# Substitutions in a nanobody against an antibiotic biosynthesis monooxygenase

The target is an antibiotic biosynthesis monooxygenase from Actinomycetota: MAVICTVRIPHDLEKVQQVEADNAEVMQAIMAAAQKYMTGHRRTARDGEVMDLDEFASREDYDAFIAEAAPSIRRYGELLGAPAQDTVYTVVEGG

The starting nanobody, numbered sequentially along its chain: DVQLQASGGGSVQAGGSLRLSCVASQNVSNFKNLGWYRQVPGSQRERVALIWKGGTDYAGSVEGRFTISRDNAKNSIYLQMNNLKPEDSAVYYCRAVAREAYWGQGTQVTVSS

All structures are computed rather than measured, as is every verdict on whether a substitution strengthens, weakens or maintains binding.

1. N33D/K53L changes the nanobody's CDR1 Asn33, which hydrogen-bonds to the backbone of target Lys36, and CDR2 Lys53, which rests against target Gln35. Predicted affinity falls sharply, so the starting design remains the reference. The mutant has no reliable placement. Aspartate lacks asparagine's hydrogen-bond donor, which may matter here, but Leu53 could share the blame.

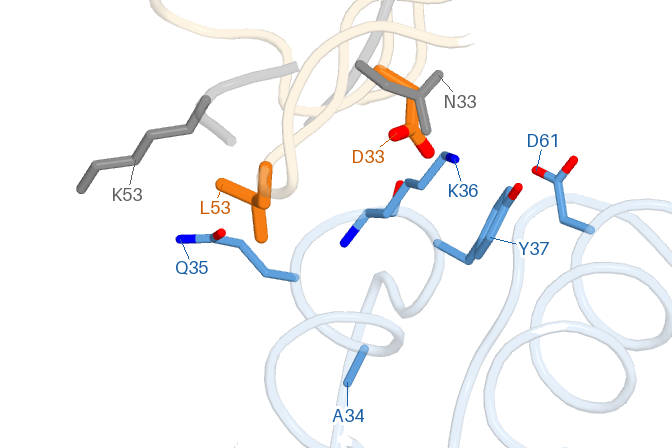
N33D/K53L laid onto the reference pose near target Gln35, Lys36 and Tyr37, with old side chains gray, new ones orange and target residues blue. Here and below, any dashes link polar atoms that lie close in one sampled model; the text follows the consensus of the predictions, so the two can differ.

2. L50V/D57G alters two CDR2 partners of target Lys36: Leu50 packs against it, and Asp57 forms a salt bridge with it while lying near target Glu68. The modelled interface deteriorates severely, and no convincing binding mode emerges. Shortening both side chains probably deprives the lysine of nonpolar cover and a countercharge together.

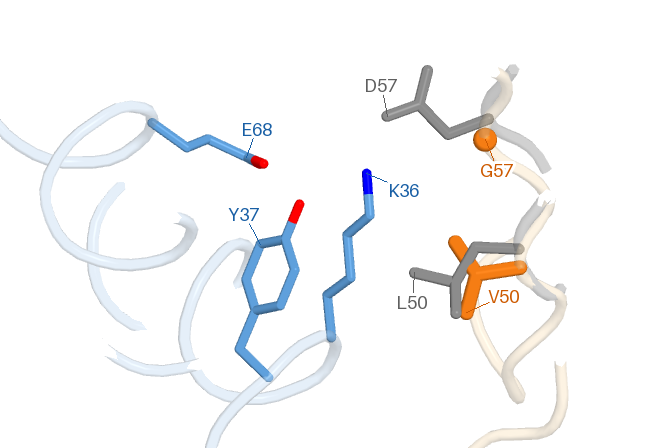
L50V/D57G with target Lys36, Tyr37 and Glu68.

3. L50V/A98L shortens the same leucine beside target Lys36 and enlarges CDR3 Ala98, which grazes target Thr39. The pair is predicted to be damaging. Leu98 adds no real contact, Val50 has no stable partner, and the binder's framework Arg47 loses its hydrogen bond to target Tyr37. Valine seems too short to reach the target.

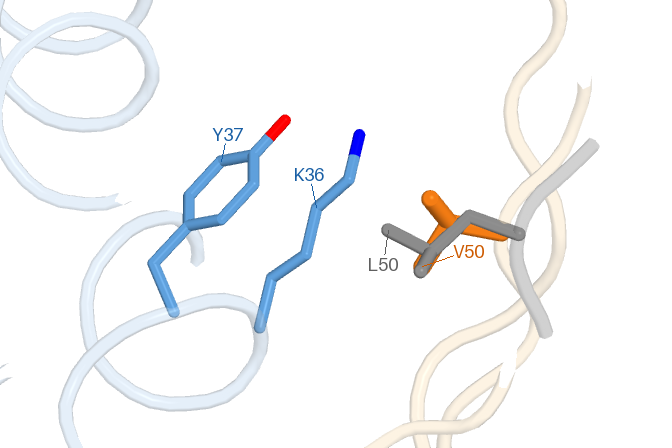
L50V beside target Lys36 and Tyr37.

4. L50I/R99F reshapes the side chain against target Lys36 and replaces CDR3 Arg99, the salt-bridge partner of target Glu55. Predicted affinity drops steeply. The complex is too uncertain to read contacts from. Phenylalanine cannot pair with the acid, and isoleucine's branch near the backbone may fit poorly, but their effects cannot be separated.

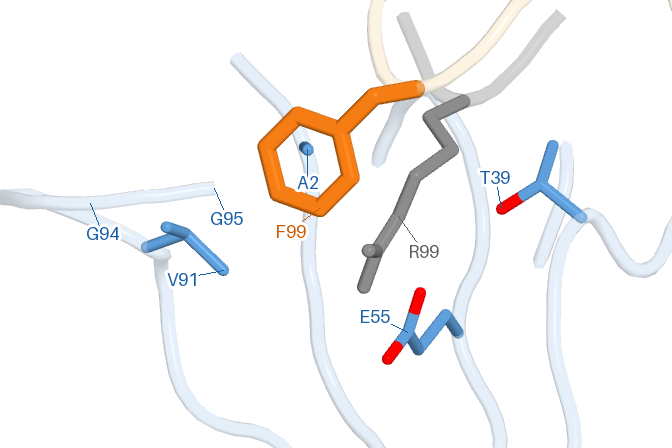
R99F with target Ala2, Thr39, Glu55 and Gly95.

5. N33D/L50I combines substitutions at the asparagine that bonds to the backbone of target Lys36 and the leucine that packs against that residue. The modelled interface deteriorates. The nanobody sits differently, with Asp33 forming a salt bridge to target Lys15 and Ile50 lying against the same lysine. These contacts apparently do not make up for the original arrangement.

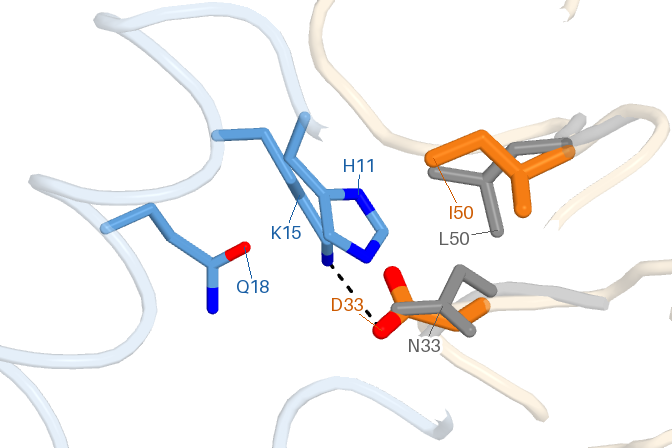
N33D/L50I near target His11, Lys15 and Gln18, with the reference binder laid onto the mutant's pose.

6. R95G/R99N replaces two CDR3 arginines, which form salt bridges with target Asp61 and Glu55, respectively. This is predicted to be highly damaging. The nanobody finds no dependable orientation, plausibly because the loop gives up both charge pairs at once. Glycine may also loosen its base.

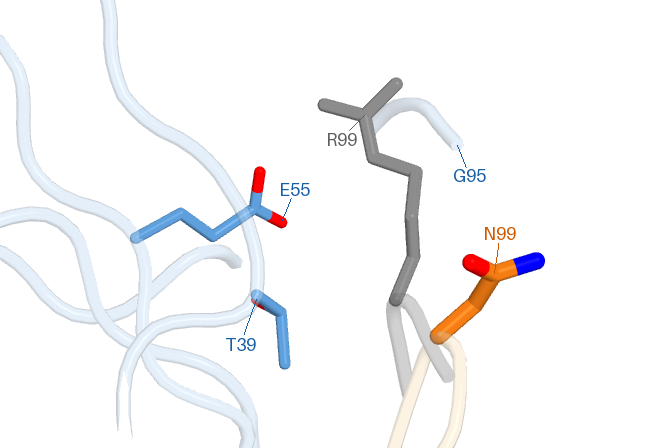
R99N with target Thr39, Glu55 and Gly95.

7. A98K/E100D changes two marginal CDR3 contacts: Ala98 brushes target Thr39, and Glu100 brushes target Ala57 and Gly95. Predicted affinity rises, and this mutant becomes the reference. Lys98 still only skims Thr39, while Asp100 lightly touches target Ala2 and Ala57. These contacts do not explain the gain, and neither substitution can be credited alone.

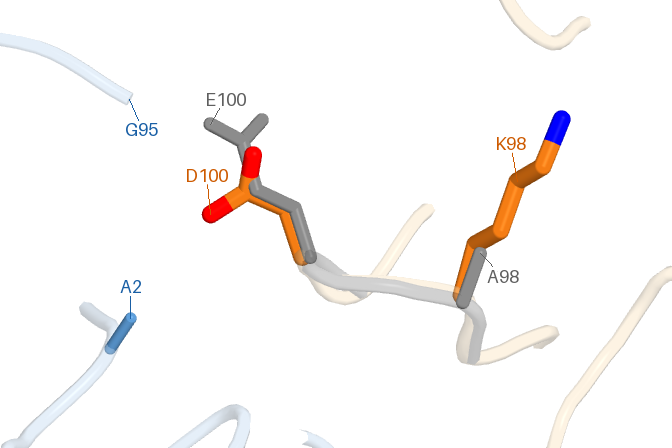
A98K/E100D with target Ala2 and Gly95.

8. K32N/D57E shortens CDR1 Lys32, which packs against target Gln35 and Met38 and bonds to both backbones, and lengthens binder Asp57, which packs and pairs with target Lys36. Predicted affinity falls. Asn32 keeps only the Met38 hydrogen bond, and Glu57 keeps the salt bridge without the packing. Polar pairing alone seems insufficient, so side-chain fit probably counts too.

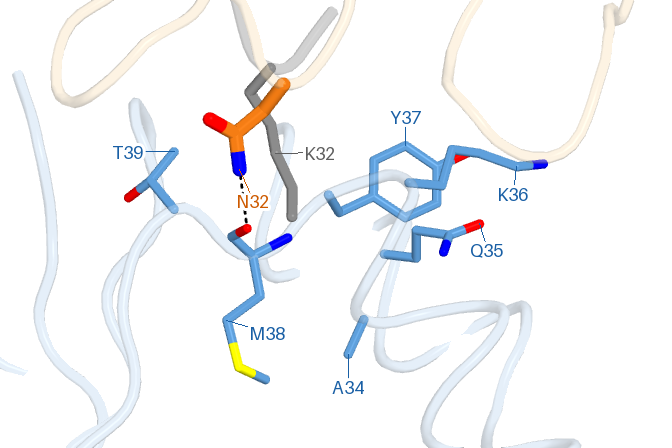
K32N beside the target stretch from Ala34 to Thr39.

9. K53N/G54S alters two CDR2 residues that only just reach target Gln35. The modelled interface deteriorates badly. In a different binding mode, Asn53 pairs backbone to backbone with target Thr39, while Ser54 does so with target His41 and also bonds to target Glu55. The original loop shape may depend on glycine's flexibility, although Asn53 could contribute.

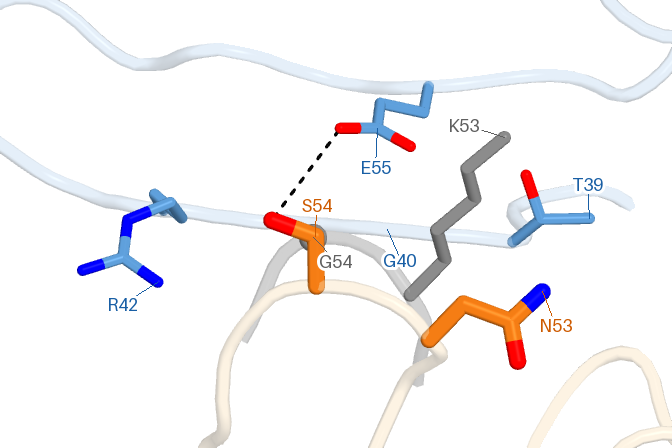
K53N/G54S near target Thr39, Gly40, Arg42 and Glu55, with the reference binder laid onto the mutant's pose.

10. R95H/D100N replaces the arginine paired with target Asp61 and neutralizes Asp100, which grazes target Ala2 and Ala57. A large fall in predicted affinity follows. His95 hydrogen-bonds to Asp61, Asn100 stays peripheral, and packing shifts elsewhere, with some gains. A shorter, mostly neutral histidine is probably a poor substitute for the charged arginine.

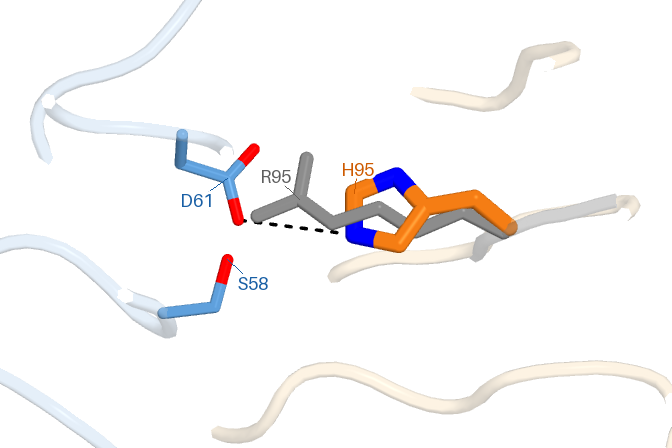
R95H with target Ser58 and Asp61, the reference binder laid onto the mutant's pose.

11. W52Y/D100N couples the same peripheral substitution with a smaller ring at CDR2 Trp52, which lies against target Gln35 and Lys36. The combination is predicted to be damaging. Both new residues keep their predecessors' partners, but binder Lys32 loses its Gln35 packing and both backbone hydrogen bonds. Tryptophan's bulk may help seat this region, though the lost charge at position 100 could also matter.

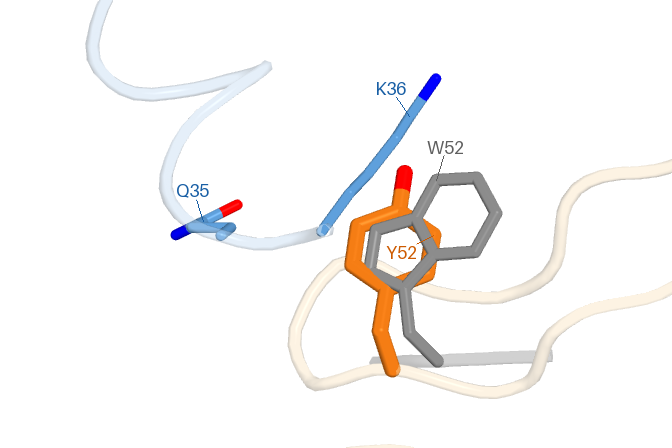
W52Y against target Gln35 and Lys36.

12. L50Y/A101V enlarges Leu50, against target Lys36, and CDR3 Ala101, in faint contact with target Ala57. Predicted affinity declines. Yet Tyr50 reaches target Tyr37 as well as Lys36, Val101 packs against Ala57, and binder Arg47 gains a salt bridge to target Glu68. Binder Asp57 does lose its packing against Lys36, but the contacts offer no clear explanation.

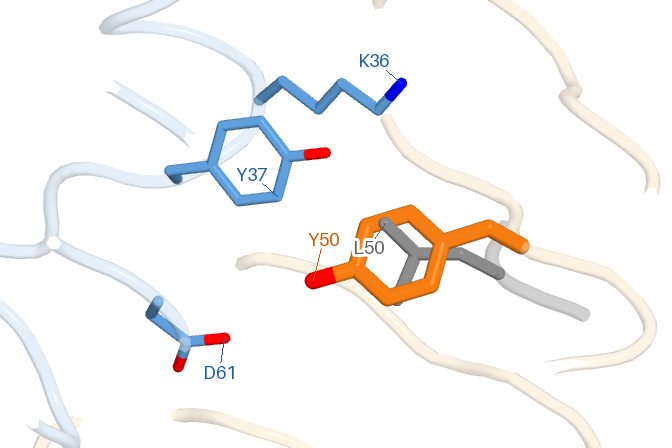
L50Y with target Lys36, Tyr37 and Asp61.

13. V97A/K98G trims CDR3 Val97, which rests on target Ala57, and Lys98, which skims target Thr39. The modelled interface improves, making this the reference, with Asp100 carried along. Both new residues touch the target only lightly, and binder Arg99 loses its salt bridge to target Glu55. However, binder Lys32 now packs along target Gln35 through Thr39, and binder Ala101 bonds to the backbone of target Ala57. A slimmer, more flexible loop may let its neighbours settle closer.

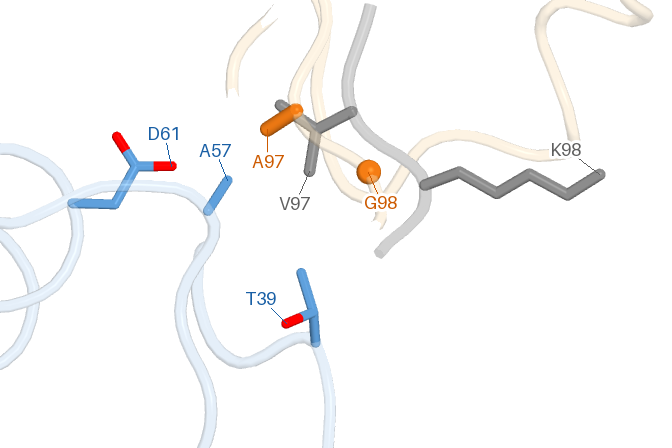
V97A/K98G with target Thr39, Ala57 and Asp61.

14. D57Y/A101M replaces the acid paired with target Lys36 and the alanine that packs against target Ala57 and bonds to its backbone. Predicted affinity falls far below that of the reference. No trustworthy pose results. Tyrosine cannot supply the salt bridge, and methionine may crowd a spot where the two backbones meet.

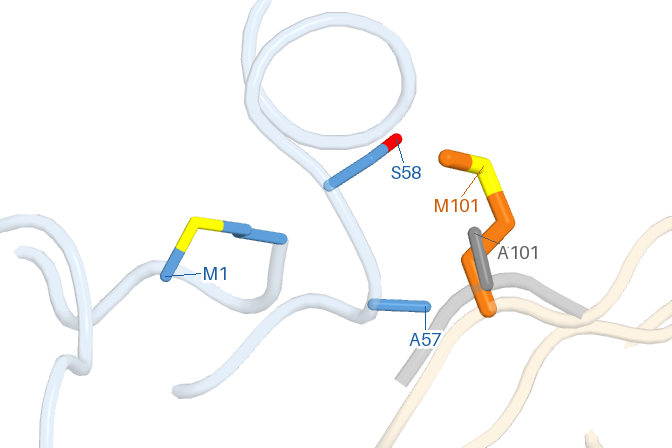
A101M laid onto the reference pose near target Met1, Ala57 and Ser58.

15. R95Y/A101G changes Arg95, now bonded to target Ser58 as well as Asp61, and removes the methyl group resting on target Ala57. This is predicted to be severely damaging. Tyr95 packs against and hydrogen-bonds to both of the arginine's partners, but carries no charge. Gly101 keeps only the backbone bond, and binder Arg47 releases target Tyr37. As with histidine, the missing salt bridge is a likely cause, perhaps compounded by these other losses.

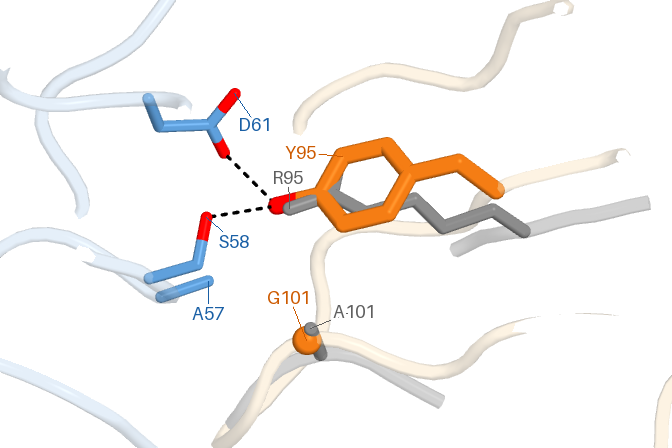
R95Y/A101G with target Ala57, Ser58 and Asp61.

16. K32T/L50F replaces Lys32, which runs along target Gln35 through Thr39 and bonds to the Met38 backbone, and Leu50, which contacts target Lys36 and Tyr37. The modelled interface deteriorates greatly, and the mutant cannot be placed with confidence. Threonine probably lacks the necessary reach, and phenylalanine may be too bulky for leucine's place.

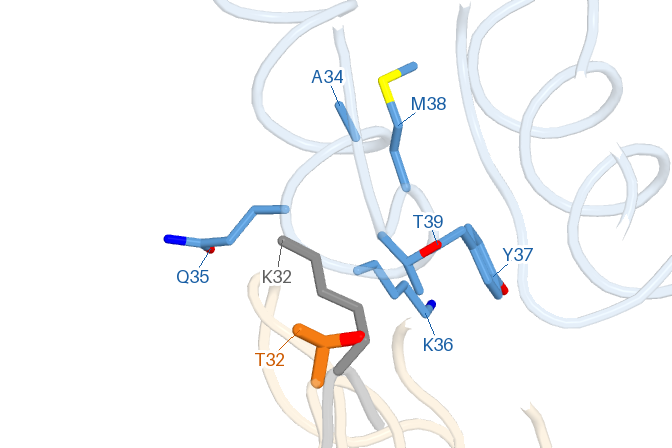
K32T laid onto the reference pose beside target Ala34 through Thr39.

The best design overall is mutant 13, which differs from the start by V97A/A98G/E100D: DVQLQASGGGSVQAGGSLRLSCVASQNVSNFKNLGWYRQVPGSQRERVALIWKGGTDYAGSVEGRFTISRDNAKNSIYLQMNNLKPEDSAVYYCRAAGRDAYWGQGTQVTVSS

Its predicted binding is far better than that of the starting nanobody, and its interface is modelled with moderate confidence.

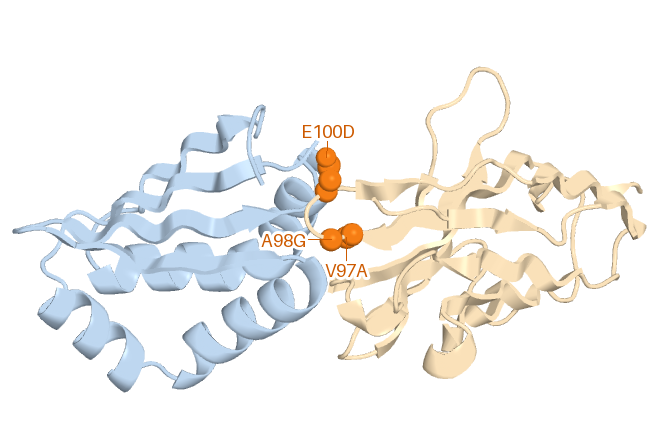
The final complex, with the target pale blue, the binder pale orange and the side chains changed by V97A/A98G/E100D as orange spheres.

Against this target, the predictions favor a binder that covers the stretch from Gln35 to Thr39 and surrounds Lys36. On the nanobody, that means a long Lys32, an amide at Asn33 for the target backbone, leucine's particular shape at position 50, a broad Trp52 ring and a short acid at Asp57, with Arg47 bonding to target Tyr37. At the second patch, they favor a positively charged Arg95 facing target Asp61 and a small Ala101 against target Ala57. Small residues at binder positions 97 and 98 are favored as a pair, even at the cost of the salt bridge to target Glu55. In that setting binder Asp100 reaches target Met1 and Ala2, and binder Arg99 rests on target Gly95.

Since the substitutions all come in pairs, these single-position preferences are inferences. The predictions argue against shortening the binder's Lys32, reshaping Leu50, altering Lys53 and Gly54, enlarging Ala101, or removing the charge of Asp57 or Arg95, even when new contacts appear in exchange.